The target was a bacterial DUF1971 domain-containing protein.

Target sequence: MPLNLTAYQKTPVFTQETIPKVLLHRHTTKEGSWGKISIISGQLCYRILTDPPEEYWLTPDSPGIVEPQVPHQVESLDPVEFYVEFYHEAES

Starting minibinder sequence: GYSLEEISENFAEDKIELYAAVRRKLRRRGDERALRRFRRVINSMSARRILRLIDELGLIDEDLVEVFERVVEEAEGEAREKAEAVLRYLRERA

Computed backbone of the complex, before any changes:
């Protein structure tokens, strides 16, 4: 049976000044919950906190993918507009 | 057959279901090394690298095709065109 992902939440658009502090620190999604970080304008540093850490610069053409339970954070060094969509895994 | 050169380099927005399906297959195999490789590739945003990896790992099958058929059904515009190209690629190799 194929795995289904169902979108269940979309955040407001955040800017450099409105990013929730939880996103700026190490955090994870719940088991089975994926995230997609979409950039409307500017760029955002997306850091996957593995050992060693991995960094990606996200842009409108290069969204970020958050795997379930993988520690990560974001950092805004420049003006940015972005939002996050969350998807839940379900068996069909 | 259909080649990787005909696949757009960016498809990440429309392909999260693909990523989840591949991750599930790798977890079922218990292949932690392949899981780490896959994690690095999904954030490179290169459709060609992702498809090359799943082909190399022997993961292209009818279940994966069915996942992508759903992706195509739900996509519109340019995203749908990109997804259709990927679906053709997968069907030839399933």
């Amino acid at each position: 049976m194929p795995l289904n992902l169902t979108a269940y939440q979309k955040t407001p658009v955040f800017t450099q000044e409105t990013i929730p502090k939880v996103l700026l620190h190490r955090h994870t999604t719940k088991e089975g919950s994926w995230g997609k970080i979409s950039i409307i304008s500017g760029q955002l540093c997306y850091r996957i906190l593995t050992d060693p850490p991995e960094e990606y610069w996200l842009t409108p053409d290069s969204p970020g993918i958050v795997e379930p339970q993988v520690p990560h954070q974001v950092e805004s060094l420049d003006p940015v507009e972005f939002y996050v969509e969350f998807y839940h895994e379900a068996e069909s | 057959g259909y080649s990787l050169e005909e696949i757009s380099e960016n498809f990440a927005e429309d392909k999260i279901e693909l990523y989840a399906a591949v991750r599930r297959k790798l977890r079922r195999r218990g292949d932690e090394r392949a899981l780490r490789r896959f994690r690095r590739v999904i954030n490179s945003m290169s459709a060609r690298r992702i498809l090359r990896l799943i082909d190399e790992l022997g993961l292209i099958d009818e279940d994966l095709v069915e996942v992508f058929e759903r992706v195509v059904e739900e996509a519109e515009g340019e995203a749908r065109e990109k997804a259709e190209a990927v679906l053709r690629y997968l069907r030839e190799r399933a």

All structures were modeled, and the effects on binding estimated from them have not been tested experimentally.

With the binder edits E13D and R23M, both in helix 2, the first mutant was predicted to bind far less well than the starting design, which remained the current lead. The backbone of E13 had hydrogen-bonded to target K36, while R23 had rested against target W34 and formed a salt bridge with target E67. The mutant could not be placed reliably on the target. Methionine cannot form that bridge, but neither edit could be singled out as the cause.

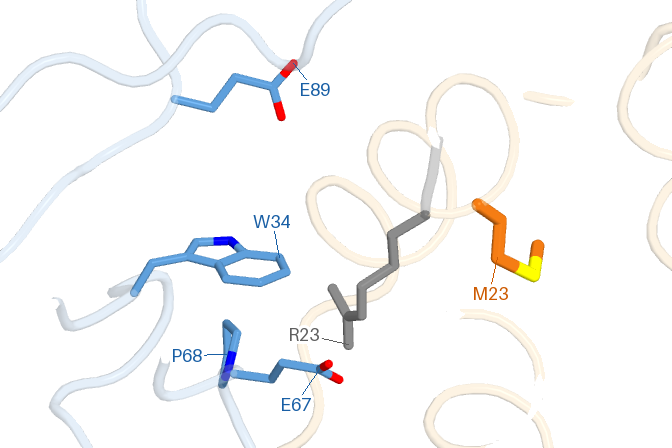
R23M is shown near target W34 and E67, with the old side chain in gray, the new one in orange and target residues in blue. In every panel, a dashed line is a polar contact in that particular model; only those that persist from model to model count as bonds in the text.

As a result of A20R in helix 2, predicted affinity decreased. The alanine had fitted against target L5 and W34, and no dependable binding mode emerged with arginine. A long, charged side chain probably suited this hydrophobic spot less well than a methyl group.

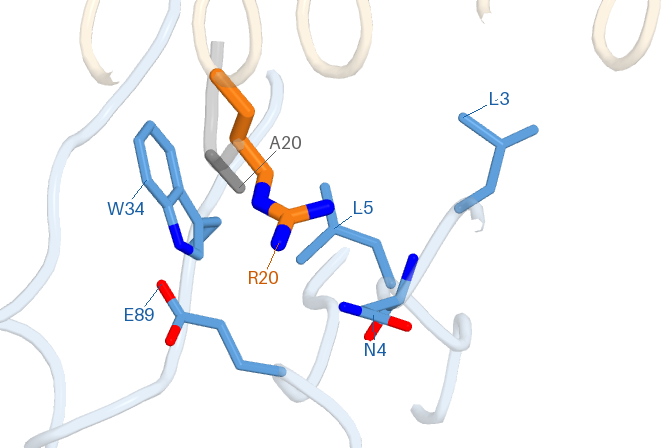
A20R is shown with target L3, N4, L5, W34 and E89.

The helix 3 pair E32R and R37F seemed to hurt modeled binding severely. Neither original residue had made a consistent target contact, yet the mutant's position on the target was uncertain. The contacts did not explain the loss.

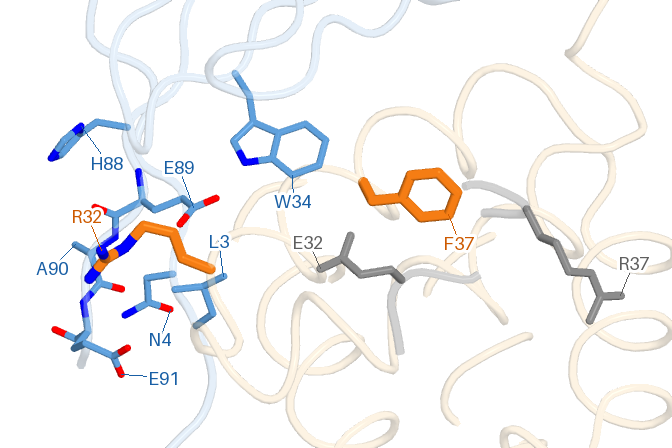
E32R and R37F are overlaid on the earlier pose, with target residues including W34, E89 and E91.

The N43A edit in helix 3 left the current lead as much the better predicted binder. N43 had lain against target Y56 and hydrogen-bonded to the backbone of target I65, whereas the alanine mutant yielded no reliable complex. This suggested that the site needed a side chain able both to reach the aromatic ring and to form hydrogen bonds.

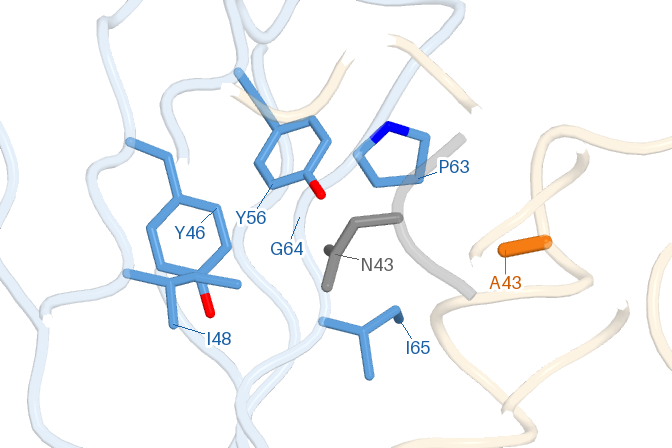
N43A is overlaid on the earlier pose near target Y56 and I65.

Following R23I in helix 2 and E74H in helix 5, computed affinity fell sharply. R23 had engaged target W34 and E67, E74 had lacked a regular partner, and the mutant had no well-defined placement. Loss of the salt bridge to target E67 was a plausible contributor, although the edits were not separated.

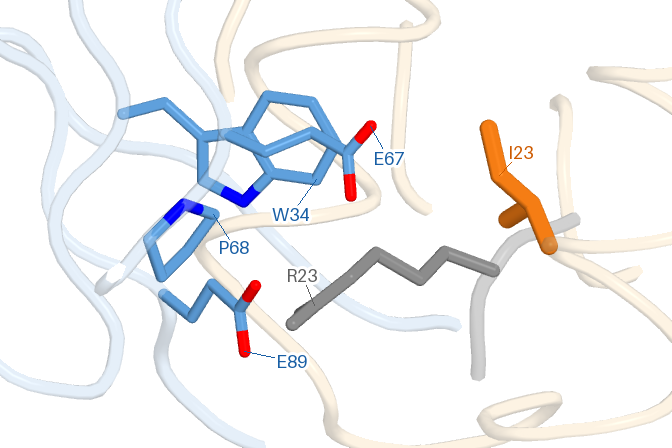
R23I is superimposed on the earlier pose beside target W34 and E67.

Combining R23H with N43I appeared very damaging to predicted binding. Histidine is shorter than arginine and mostly neutral, making it a poor substitute opposite target E67, and the isoleucine side chain cannot hydrogen-bond to the backbone of target I65. Either could have mattered, but the complex was too uncertain for new contacts to be assigned.

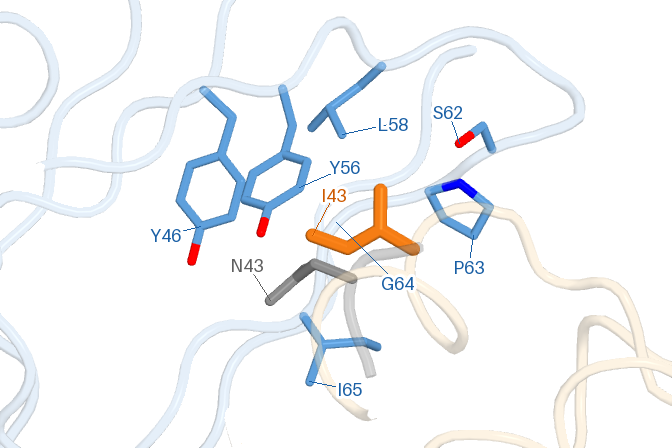
N43I is shown with target residues including Y56, S62 and I65.

With I42W in helix 3, the mutant far outperformed the current lead as a predicted binder. I42 had contacted target I65 and E67, whereas the tryptophan only grazed I65. Nearby, binder R36 reached target E54, and binder R39 gained a salt bridge to E54 and contact with target Y56. Binder A20 and R40 lost contact with target L5 and E54, respectively, and binder N43 lost its hydrogen bond to target I65. The bulky ring may have helped indirectly, by changing how helix 3 sat on the target. This mutant became the current lead.

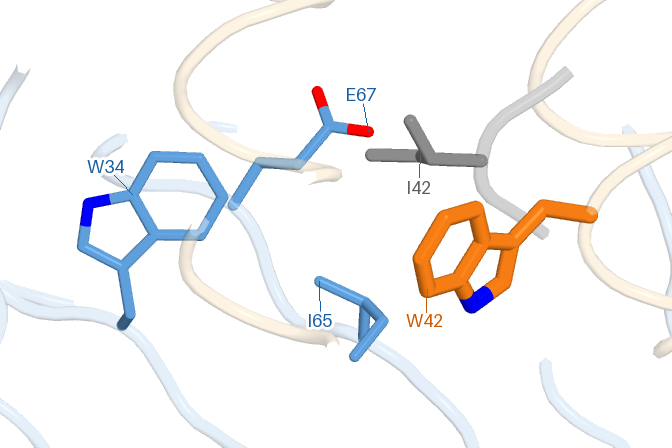
I42W is shown with target W34, I65 and E67.

As a result of Y19P in helix 2, expected affinity dropped steeply. In the current lead, Y19 lay across target W34, I65 and E67 and hydrogen-bonded to E67. The mutant gave no trustworthy bound structure. Proline removed both ring and hydroxyl, and may also have distorted the helix.

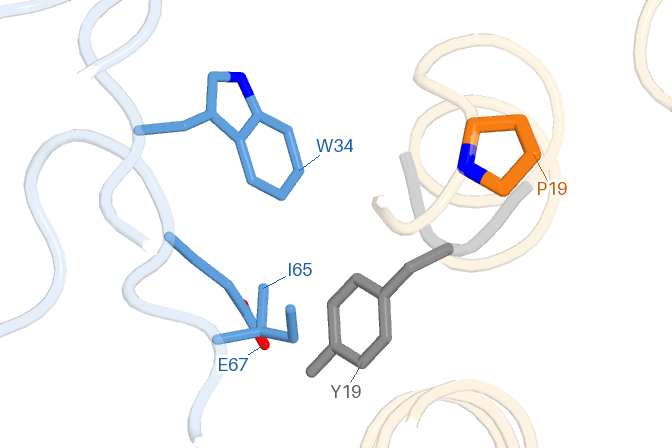
Y19P is overlaid on the earlier pose beside target W34, I65 and E67.

The helix 2 edits R23M and R28E together seemed neutral for predicted binding and were not retained. M23 only brushed target W34 and E67, without the former salt bridge, and position 28 had no lasting target contact before or after. Binder R39 lost contact with target Y56, but binder R27 formed a bridge to target E67. That substitute pairing may explain why losing R23 was tolerated here, unlike in the earlier mutants, which lacked W42 and carried other edits.

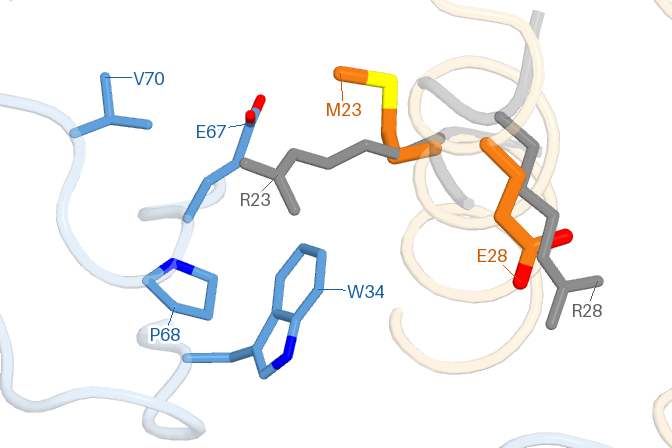
R23M and R28E are shown with target W34, E67, P68 and V70.

After E17V in helix 2 and E66R in helix 5, the current lead remained by far the better predicted binder. E17 had rested on target L5 and E66 on target P2, whereas V17 only skimmed L3 and L5, and R66 scarcely reached P2. Binder R70 gained contact with target N4, but binder N43 lost its hydrogen bonds to target S62 and binder R39 left target Y56. A looser fit at the target's N-terminus may have spread across the interface, though through which edit was unclear.

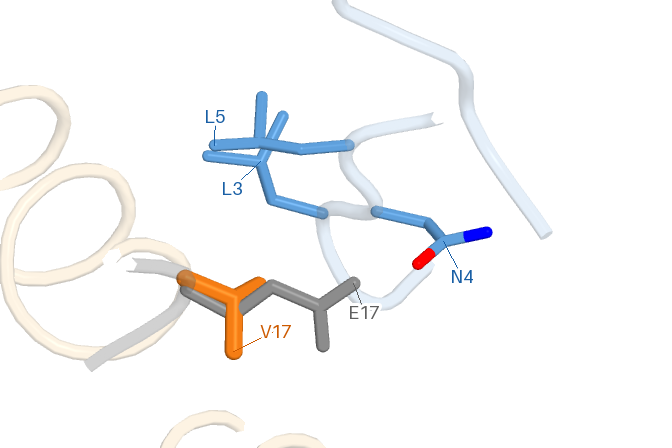
E17V is shown with target L3, N4 and L5.

With R40D in helix 3, computed affinity decreased greatly. R40 had leaned against target Y56, and the aspartate mutant could not be positioned with any certainty. Aspartate was probably too short to cover the ring, and its charge may have been repelled by nearby target E54.

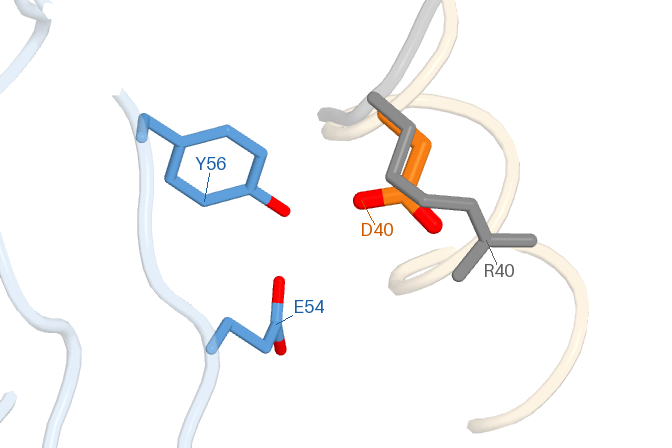
R40D is superimposed on the earlier pose near target E54 and Y56.

Pairing E17W with Y19K in helix 2 appeared to weaken modeled binding drastically. E17 had contacted target L5, and Y19 had covered target W34, I65 and E67. No credible arrangement was found for the mutant. Loss of the tyrosine was a reasonable explanation, consistent with Y19P, but the added bulk at position 17 could also have contributed.

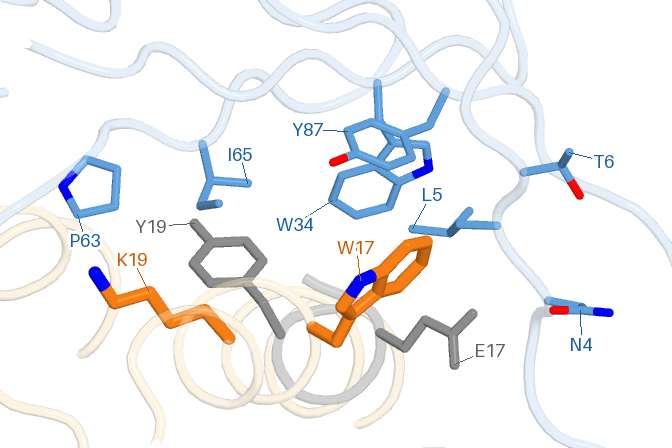
E17W and Y19K are overlaid on the earlier pose near target L5, W34 and I65.

The mutant carrying E13L in helix 2 and N43R in helix 3 fell far short of the current lead in predicted binding. Position 13 had no regular target contact in either design. R43 kept the contact with target Y56 and the backbone hydrogen bond to target S62, but lacked asparagine's side-chain bond to S62. Binder A20 regained target L5, while binder R39 lost target I48 and Y56, and binder R40 also lost Y56. The longer residue at 43 may have displaced its neighbors, although its effect was not isolated.

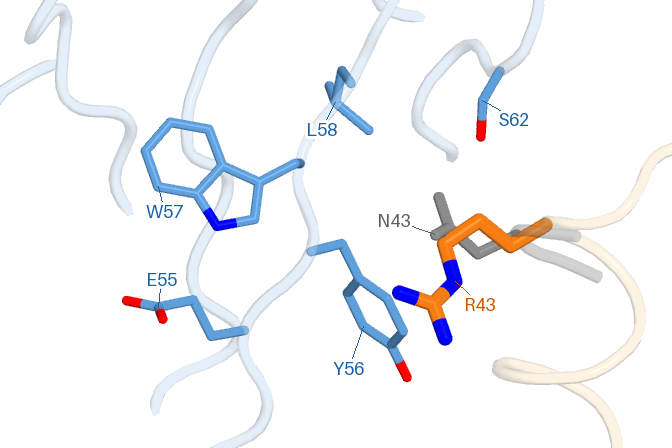
N43R is shown with target residues including Y56, W57 and S62.

As a result of Y19I, predicted affinity declined sharply. Isoleucine still met target W34 but lost target I65 and E67, including the hydrogen bond. Binder R39 and W42 picked up target E67 and binder A20 met target L5, while binder R36 and R39 let go of target E54, and R39 of Y56. Hydrophobicity alone thus seemed insufficient at position 19, where tyrosine's reach and hydroxyl probably mattered.

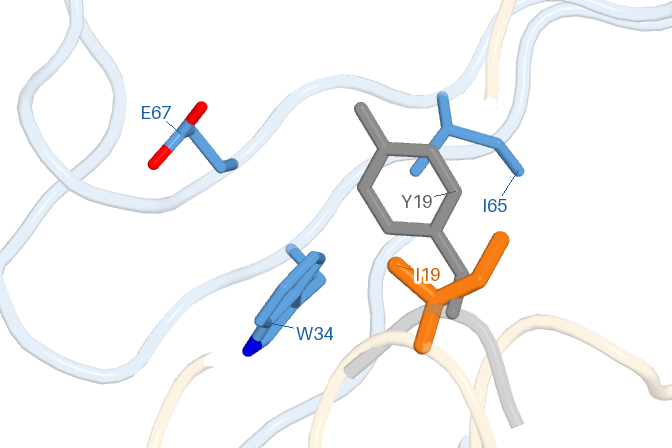
Y19I is shown with target W34, I65 and E67.

The R24K edit in helix 2 seemed to make little difference to modeled binding and was not carried forward. Arginine had hydrogen-bonded to the backbone of target M1 and lain against target L3, while lysine touched both only lightly. These contacts apparently contributed little, at least while the position remained positively charged.

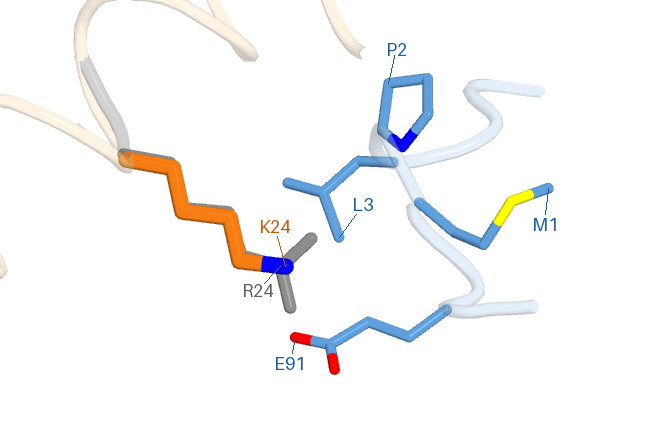
R24K is shown with target M1, P2, L3 and E91.

Introducing E13H in helix 2 left the current lead as the better predicted binder. Glutamate had held no consistent target contact, and histidine made only a glancing one with target P63. Elsewhere, binder R36 lost target E54, and binder R39 and R40 lost target Y56. These helix 3 losses may have accounted for the decline, though their link to the edit was unclear.

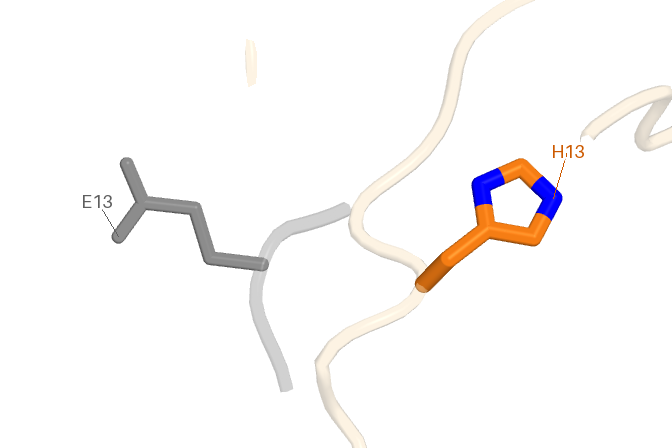
E13H is shown with the old binder laid onto the new pose and no target residue close enough to draw.

Following R40Y in helix 3 and D63L in helix 5, expected affinity was much lower. R40 had contacted target Y56, and D63 had been at the fringe of target M1 and P2. The mutant's binding mode was unresolved. Together with R40D, this suggested a preference for arginine at position 40, although D63L could have shared responsibility.

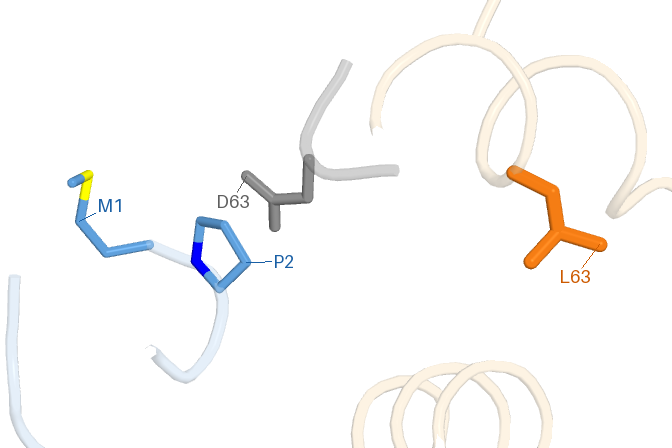
D63L is overlaid on the earlier pose beside target M1 and P2.

The combination of L18F in helix 2 and I54L in helix 4 seemed to help predicted binding. Neither position engaged the target consistently before or after, and the only contact change was a lost hydrogen bond from binder R70 to the backbone of target L3. The contacts therefore did not explain the gain, which may have come from packing within the binder. Both edits joined I42W in the current lead.

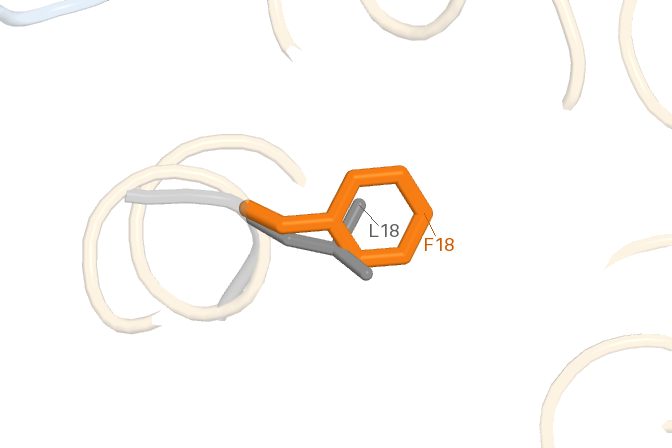
L18F is shown with no target residue close enough to draw.

With A12R in helix 2, the mutant roughly matched the current lead as a predicted binder. Alanine had made marginal contact with target P63, whereas arginine reached target D61 and formed a salt bridge. The cost of desolvating and ordering the charged side chains may have offset their attraction. The edit was not retained.

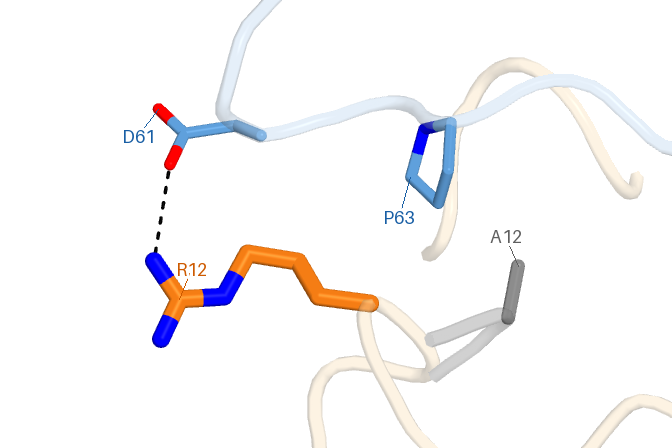
A12R is shown near target D61 and P63, with the old binder laid onto the new pose.

The best design overall carried L18F, I42W and I54L. It was predicted to bind far better than the starting design, and its interface was modeled with confidence.

Final sequence: GYSLEEISENFAEDKIEFYAAVRRKLRRRGDERALRRFRRVWNSMSARRILRLLDELGLIDEDLVEVFERVVEEAEGEAREKAEAVLRYLRERA

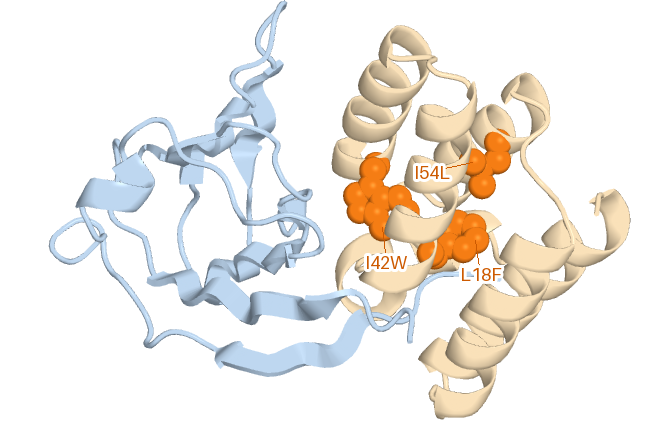
The final complex is shown with the target in pale blue, the binder in pale orange, and L18F, I42W and I54L as orange spheres.

The predictions favored a binder that covered the target's hydrophobic L5, W34, I65 and Y87 with helix 2. There, the design used an aliphatic I16, which was never varied, a small A20, and a tyrosine at 19 that also hydrogen-bonded to target E67. Binder E17 and R24 held the target's N-terminal segment, with lysine tolerated at 24. Binder R23 paired with target E67 but appeared replaceable when R27 took over.

On helix 3, the models favored arginines at 36, 39 and 40, facing the acidic and aromatic surface formed by target E54, Y56 and E67. They also favored a compact, polar asparagine at 43, bonding to target W57 and S62, while binder M45 rested on target S62 and P63. Tryptophan at 42 and the F18 and L54 pair were preferred despite little or no direct contact. The predictions argued against replacing Y19 or N43, placing a large charged residue at 20, or introducing aspartate at 40 or histidine at 13, and they gave no clear reward for an extra salt bridge to target D61.